# Shaping a minibinder against immunity protein Imm1

The site on Imm1, an immunity protein from Lachnospiraceae, poses a problem of mixed chemistry. Its strands present aliphatic and aromatic side chains among polar ones, and the neighbouring loops are rich in acids. A binder has to cover the nonpolar surface while accommodating the groups it pulls away from water.

Target sequence: MIVKKALYDEWKSNINYGGIVQVTSWDEVEKLIYSLDGLKHTQVIFTDEEEDSLICIGGGNEGFYNVYITLDDNESFYDLVNPYGRNDKVLHLVTGGQLGDFEEEICVTIDMVLLAAKTFCMEGVVEEDLTWNYRK

Starting binder, 74 residues: MKIKDIDIPYYALSSVLFRLSHKPGVRLYIRVDEDGNIYVTVRVDGKEEVVARVPAEEAARIKNRILNGFEVIE

The two are predicted to dock like this:
């Protein structure tokens, strides 16, 4: 597994008690993803030690998530696309403790999250069987 | 983390803030200008540098203007 650590949040009132944990297996990664509920846990980042390549998974509100990958330390982004999502409809997700407007097109379900995360965490690349929007 | 003069989408703001908040010796500021652009700056030894910018059109997607645990300066 090419990722070494996870940065997670844990909100209690307006205080984030989250932190950094080392991850060594897919099972540890999967557990952190399933913990996302858009309330207490709203964001998890899986990355290498330098944080140059990472996947950021946010939300969990009503079964919807936002997922992006950067391979170049935020110089460019791969946004995971929901092929059933509309770009003229907005969902409200909480990511990193912030409520935001997300186009339905970039609001994905758990099955897509797990596929994207497994390929990235194990191989360090985007999952080619999913659809991504590239920006920058 | 090497975030310099780089525009980021609105959904990357919280991850940037969270990653930087764990770095020792780094003081973070969130600055919002009159046009609604959000700047993340770091101060080390009295020198302040912009490390990320959320352009105003991206920033308009953020509905919670209270960014917990970070100083917001306008």
């Amino acid at each position: 597994m090419i990722v070494k650590k996870a940065l997670y949040d844990e909100w209690k009132s307006n205080i984030n008690y989250g932190g950094i944990v080392q991850v060594t297996s897919w099972d540890e990664v999967e557990k952190l993803i399933y913990s996302l509920d858009g309330l207490k846990h709203t964001q998890v980042i899986f990355t290498d030690e330098e944080e140059d390549s990472l996947i950021c998974i946010g939300g969990g509100n009503e079964g919807f998530y936002n997922v992006y990958i950067t391979l170049d330390d935020n110089e460019s982004f791969y946004d995971l696309v929901n092929p059933y999502g509309r770009n003229d409809k907005v969902l409200h997700l909480v990511t990193g403790g912030q409520l935001g407007d997300f186009e339905e097109e970039i609001c994905v379900t758990i099955d897509m999250v797990l596929l994207a995360a497994k390929t990235f965490c194990m191989e360090g690349v985007v999952e080619e069987d999913l659809t991504w929007n590239y920006r920058k | 983390m090497k975030i310099k003069d780089i525009d980021i989408p609105y959904y990357a703001l919280s991850s940037v803030l969270f990653r930087l908040s764990h770095k020792p010796g780094v003081r973070l500021y969130i600055r919002v200008d009159e046009d609604g652009n959000i700047y993340v700056t770091v101060r080390v030894d009295g020198k302040e540098e912009v490390v990320a910018r959320v352009p105003a059109e991206e920033a308009a997607r953020i509905k919670n203007r209270i960014l917990n645990g970070f100083e917001v300066i306008e």

All structures here were modelled, and the effect of each substitution was inferred from a computed score for the interface, with nothing measured.

In the starting model, the binder's first helix lay across the target's strands, with binder Y10 and Y11 near target F102, and F18 and R19 near target L7. Binder I8 and P9 rested on target F77, while binder residues 61 to 67 ran alongside target Q98 to E103. Each candidate was made from the running best and compared with it. Substitutions always refer to the binder.

## Y10→L and L13→T

Predicted affinity fell sharply with Y10→L and L13→T. Binder Y10 had packed against target D101 and F102 and hydrogen-bonded to the D101 backbone, whereas L13 only grazed target Q98. The candidate could not be placed reliably. Losing the aromatic ring may have mattered, but so may threonine's poor helix propensity. The starting design remained the running best.

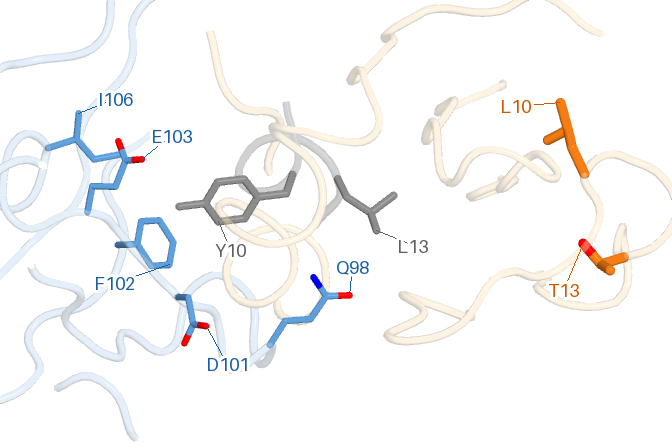
Y10→L and L13→T laid onto the earlier pose near target Q98, D101 and F102, with old side chains gray, new ones orange and target residues blue. The close-ups each come from a single predicted structure, whose polar contacts are dashed; the discussion ignores those that don't recur across predictions.

## R19→M

R19→M was predicted to boost binding, and it was carried forward. The arginine had formed salt bridges with target E51 and D73 and a hydrogen bond to the E51 backbone, while packing against target L7, I45 and L54. Methionine kept only the packing. Elsewhere, binder M1 and I6 gained contact with target N74, and I62 with target Q98. Probably this nonpolar patch suited a neutral chain better, since salt bridges do not always repay the cost of desolvating a charge.

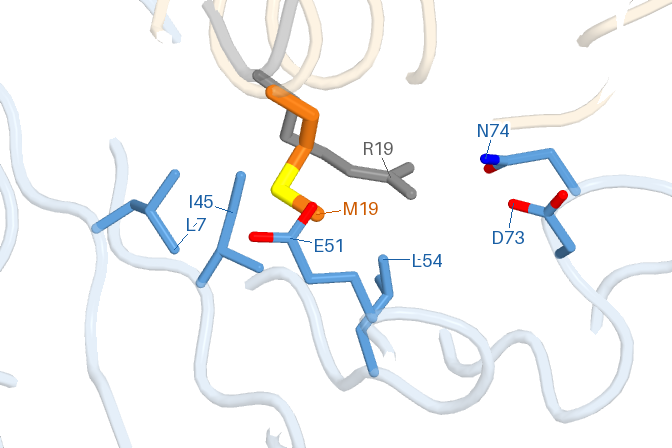
R19→M among target L7, I45, E51, L54 and D73.

## Y10→E and Y11→F

Computed binding went down steeply for Y10→E with Y11→F, and no dependable pose emerged. Binder Y11 had sat among target Y68, D79, F102 and I106, hydrogen-bonding to D79. Phenylalanine lacks the hydroxyl for that bond, and glutamate at position 10 would bring negative charge toward target D101. Either could explain why the pair was dropped.

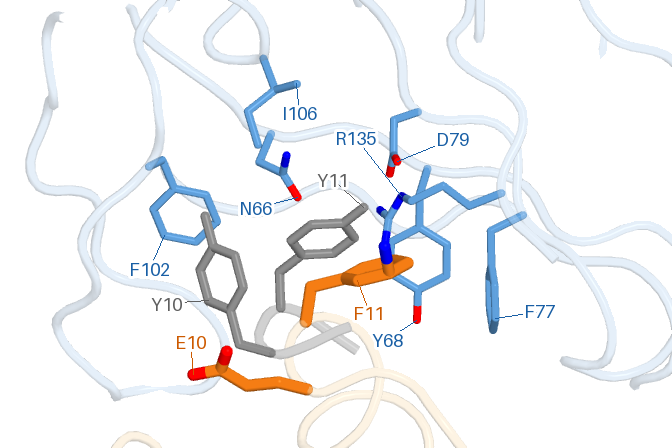
Y11→F and Y10→E with target Y68, D79, F102 and I106.

## K2→Y, A12→S and R61→Q

The predicted effect of K2→Y, A12→S and R61→Q was strongly negative. Binder K2 had made a backbone hydrogen bond to target D73, A12 had nestled against target Y68 and F77, and R61 had paired with target E103. Serine would add polarity beside aromatic rings, and glutamine would remove the salt bridge. The binding mode became uncertain, and the cause could not be singled out.

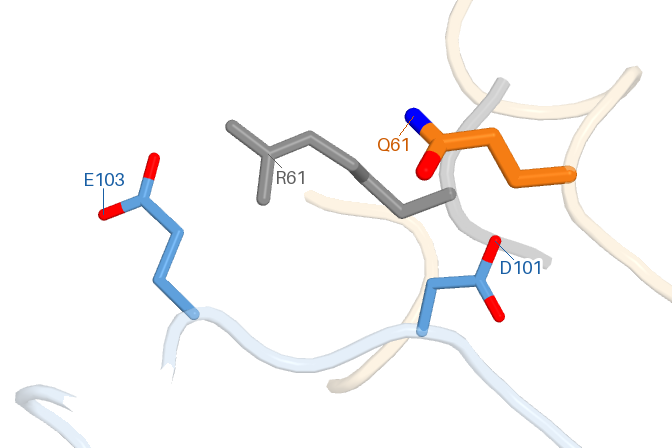
R61→Q beside target D101 and E103.

## I8→V

I8→V was inferior by the score and was not kept. Valine still packed against target F77, and the model even added contacts from binder K4 to target D73 and from binder Y11 to target R135. The contacts therefore did not explain the decline, though a side chain one carbon shorter may have covered the ring less well.

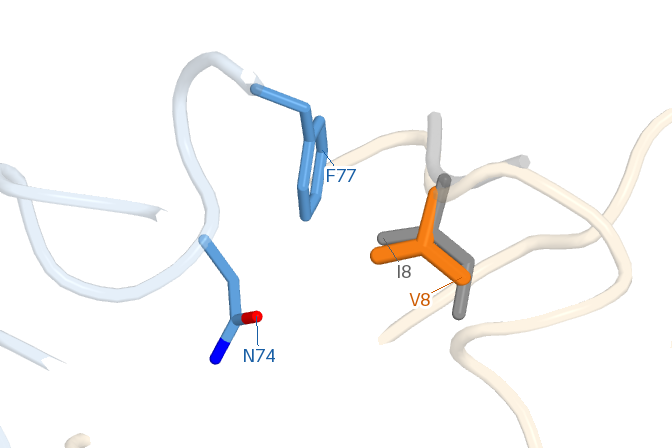
I8→V near target N74 and F77.

## L67→P

L67→P left predicted affinity essentially unchanged, so leucine stayed. Proline touched target Q98 as leucine had. Binder N68 lost its contact with target W11, and binder Y11 gained a hydrogen bond to target R135. This loop position apparently tolerated a more constrained backbone.

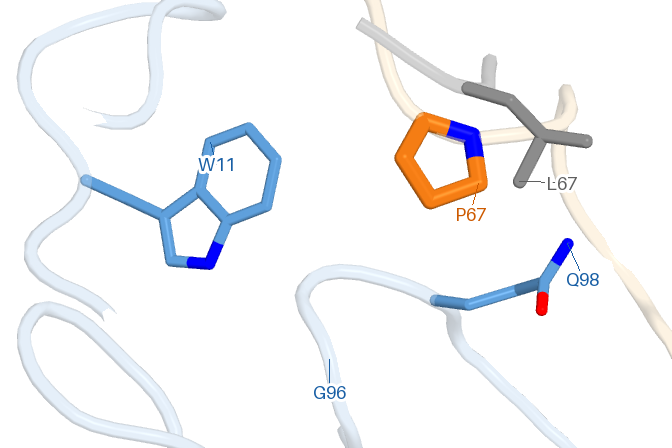
L67→P near target W11, G96 and Q98.

## P9→Y, Y10→I and M19→E

Together, P9→Y, Y10→I and M19→E were predicted to diminish binding severely, leaving no trustworthy pose. The substitutions replaced the compact proline on target F77, removed the ring beside target F102, and introduced an acid where methionine had met target L7, I45 and L54, close to acidic E51. Each was a plausible liability, and none was retained.

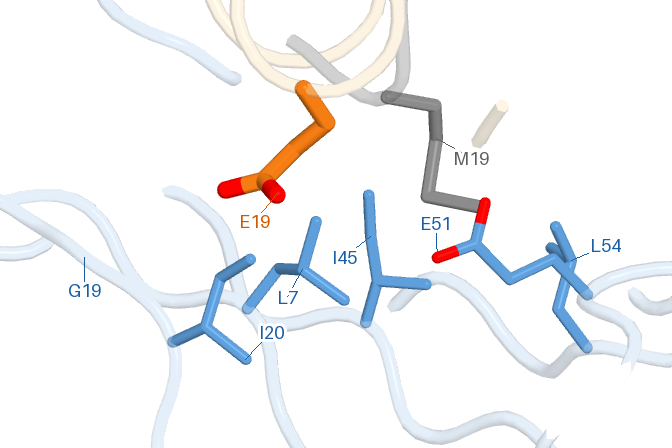
M19→E laid onto the earlier pose among target L7, I45, E51 and L54.

## H22→F, I62→L and K63→R

Predicted affinity rose with H22→F, I62→L and K63→R, and this candidate became the running best. Histidine had packed only against target I20, whereas phenylalanine also reached target L7 and G19. Binder L62 kept the contact with target Q98. Binder R63 preserved the backbone hydrogen bond to target L99 and the salt bridge to D101, but no longer packed on G100. Wider nonpolar coverage at position 22 was an attractive explanation, although no candidate isolated it.

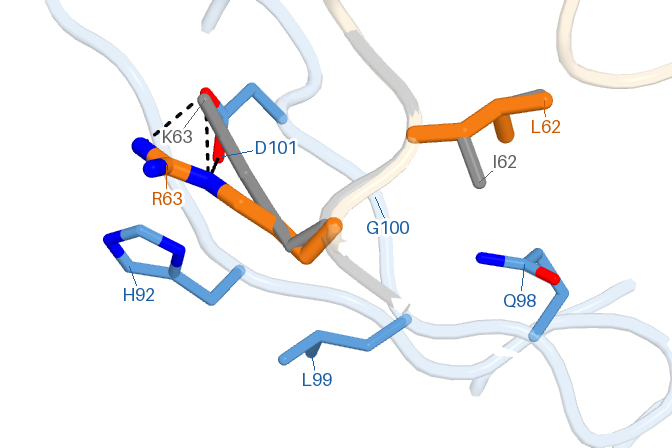
K63→R and I62→L alongside target H92, Q98, L99 and D101.

## I8→L, F18→V and R65→Q

The combination of I8→L, F18→V and R65→Q was far inferior by the score. Leucine only brushed target F77, and valine gave up the packing that F18 had made with target L7 and Y8. Glutamine lost position 65's backbone hydrogen bond to target Q98, though binder N68 gained one. Binder L62 also slipped off Q98. Looser packing at several places probably contributed, and the set was discarded.

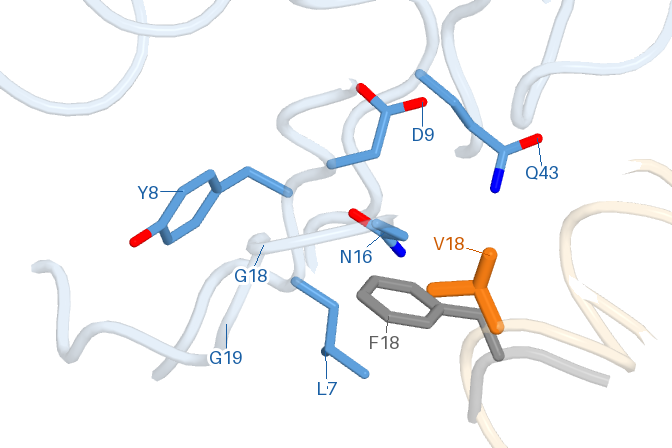
F18→V near target L7, Y8, N16 and Q43.

## Y11→D and A12→G

For Y11→D with A12→G, computed binding went far down and the pose could not be established. Aspartate would vacate much of the space among target Y68, F102 and I106 and put a carboxylate near target D79. Glycine would remove the methyl group resting on target Y68 and F77, and it also tends to destabilize helices. Both original residues stayed.

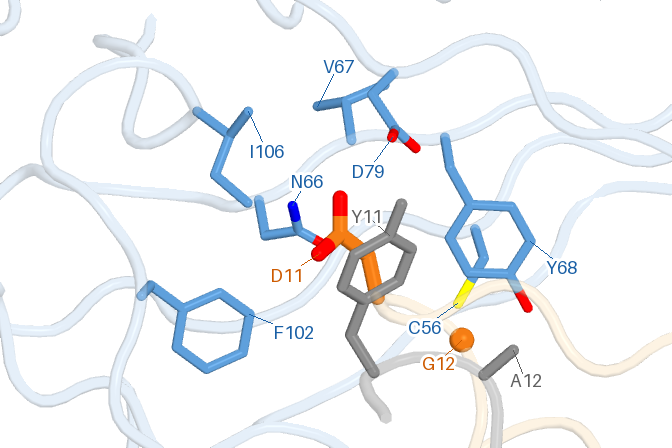
Y11→D and A12→G laid onto the earlier pose near target Y68, D79, F102 and I106.

## I8→Y

I8→Y alone had a large negative predicted effect. Isoleucine had packed against target F77, but the tyrosine candidate had no reliable placement. Taken with the valine result, this suggested a close requirement for shape, which neither a shorter chain nor a bulky ring met.

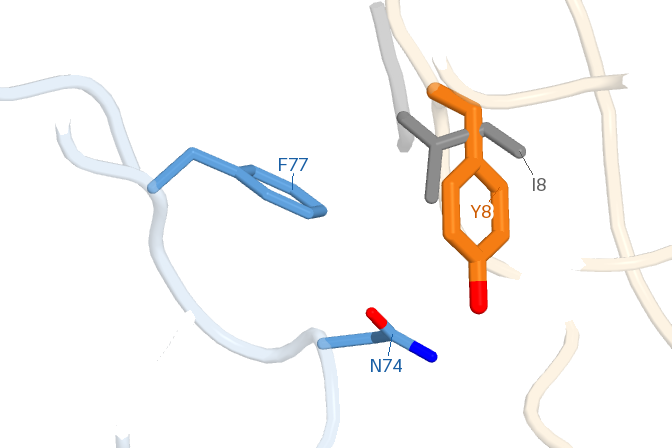
I8→Y beside target N74 and F77.

## K2→A

With K2→A, predicted affinity fell. In the running best, the lysine only skimmed target D73, and alanine made no consistent contact. Binder I6, Y11 and A12 lost packing with target N74, I106 and F77, respectively, while binder K23 gained a salt bridge to target E51. The lysine, which was kept, may have helped orient the binder toward the acidic loop.

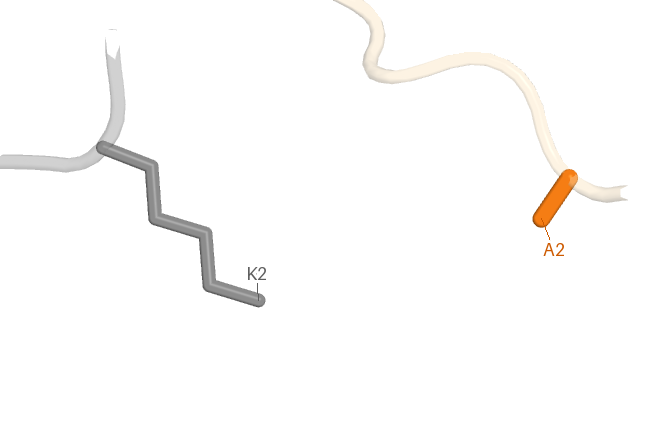
K2→A with the old binder laid onto the new pose and no target residue close enough to draw.

## P9→I

P9→I was predicted to diminish binding greatly, and the model found no convincing pose. Proline had rested on target F77 just ahead of the first helix. Isoleucine is also nonpolar, so proline's compact ring or its restraint on the backbone was probably what counted.

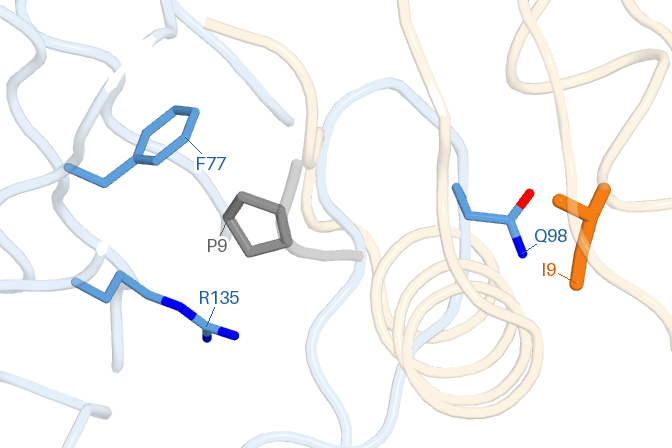
P9→I laid onto the earlier pose near target F77, Q98 and R135.

## A12→N, I66→H and N68→M

Computed binding went down heavily with A12→N, I66→H and N68→M, and the placement became unreliable. Binder I66 had made only glancing contact with target Q98, as had N68 with target W11 and N14. A larger, polar residue at position 12, against target Y68 and F77, was the likeliest problem, but it was never tested alone.

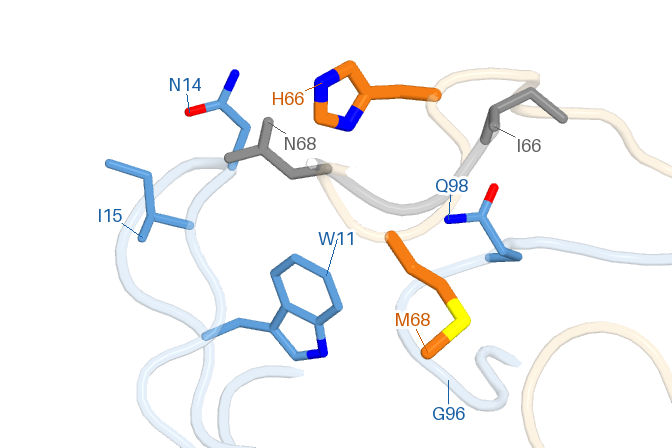
N68→M and I66→H near target W11, N14 and Q98.

## D7→S

D7→S made no appreciable difference to computed binding and was not adopted. The aspartate had lain at the fringe of target N74 and F77, and serine just grazed F77. The charge here seemed to matter little.

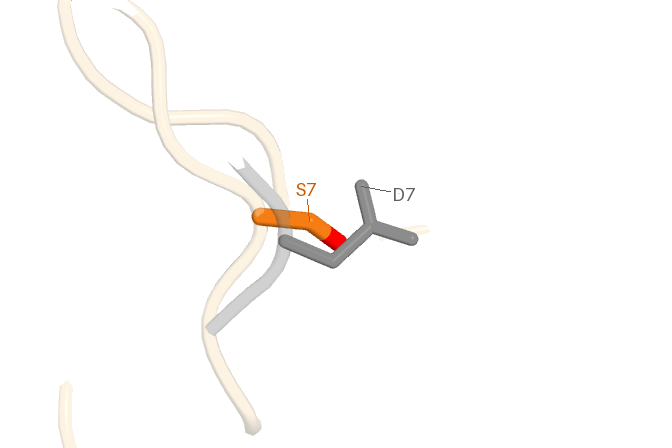
D7→S, with no target residue close enough to draw.

## Y10→F, R61→L and L67→V

The predicted effect of Y10→F, R61→L and L67→V was about neutral, so the running best stood. Phenylalanine kept the packing on target F102 but lost the contacts with D101. Binder L61 gave up the salt bridge to target E103, yet packed on D101 and kept the backbone hydrogen bond to it. Valine only brushed target N14. In this combination, the tyrosine hydroxyl and the arginine charge both appeared dispensable.

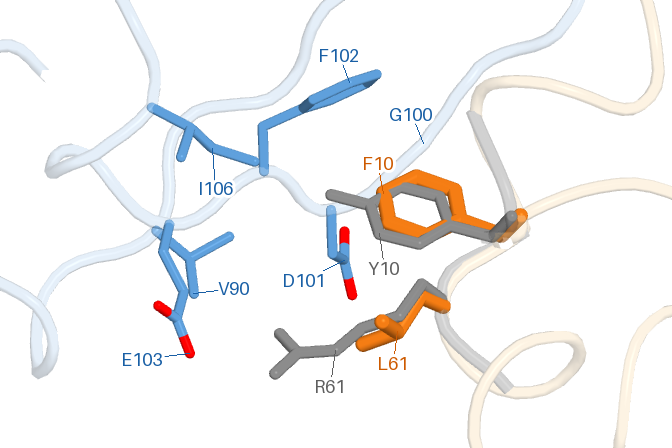
R61→L and Y10→F beside target D101, F102 and E103.

## L62→S

Predicted affinity fell a long way with L62→S, which was rejected. Leucine had packed against target Q98, while serine scarcely reached target L99. Binder Y10 lost its packing on target D101, S14 lost a hydrogen bond to the backbone of target T95, and R61 came near the like-charged target R135. A new salt bridge from binder K23 to target E51 did not compensate. The leucine probably braced this part of the interface.

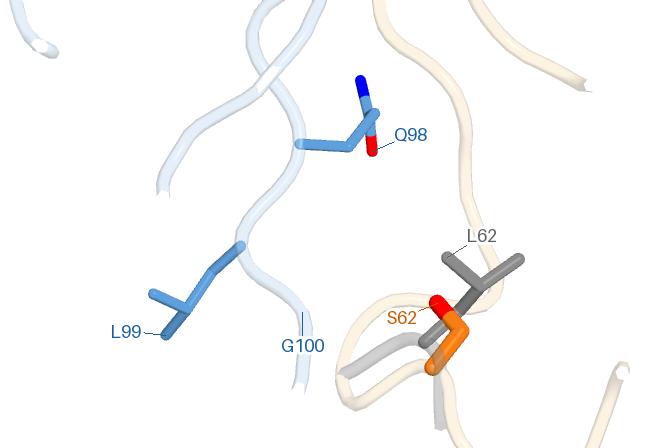
L62→S next to target Q98, L99 and G100.

## D7→F and F18→W

D7→F with F18→W was superior by the score, and both were carried forward. Position 7 remained peripheral to target N74 and F77. Tryptophan kept the packing on target L7, extended it to N16 and G18, and hydrogen-bonded to the backbone of target Y8, although binder A12 lost contact with target F77. The indole, with its larger surface and NH donor, was the more likely contributor, but the pair was not separated.

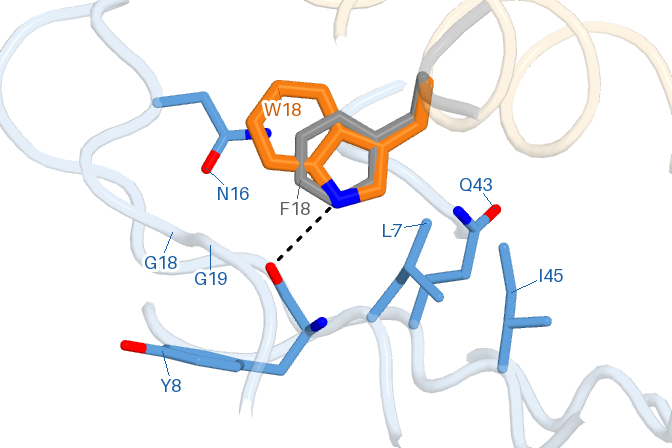
F18→W among target L7, Y8, N16 and G18.

## The resulting design

The overall best carried D7→F, F18→W, R19→M, H22→F, I62→L and K63→R. It was far superior to the starting design by the score, and its interface was predicted with confidence.

Final sequence: MKIKDIFIPYYALSSVLWMLSFKPGVRLYIRVDEDGNIYVTVRVDGKEEVVARVPAEEAARLRNRILNGFEVIE

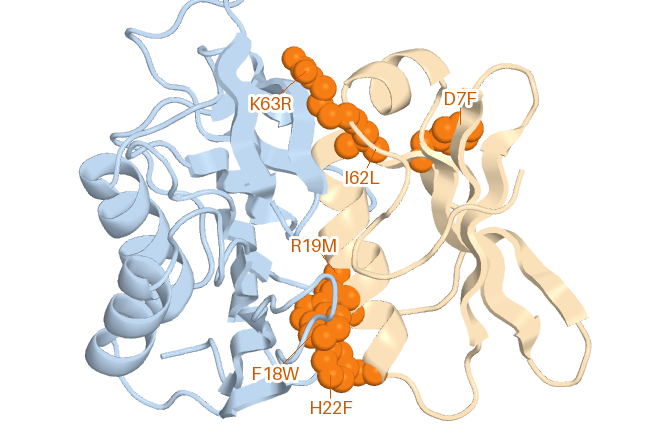
The final complex, with the target pale blue, the binder pale orange and side chains that differ from the start as orange spheres.

## What this target wants from a binder

The predictions favored nonpolar coverage around target L7, I20, I45 and L54. Methionine served at binder position 19, and large aromatics at 18 and 22 were supported as parts of combined substitutions. Target F77 called for a precise fit from binder I8 and P9. Beside them, the favored designs kept an aromatic ring at position 10 against target F102, tyrosine at 11 bonded to target D79, and alanine at 12 against target Y68, though these positions were only varied in combinations.

Along target Q98 to D101, the models favored leucine or isoleucine at binder position 62, flanked by backbone hydrogen bonds from 61 and 63, with a basic side chain at 63. Lysine was preferred to alanine at position 2, while 7 and 67 were tolerant.

The predictions argued against a charge at position 19, a smaller or bulkier residue at 8, replacing P9, and a small polar residue at 62. Acids at 10 or 11 appeared only in candidates with much weaker predicted binding. Despite the target's many acids, close nonpolar packing tracked predicted affinity better than salt bridges did.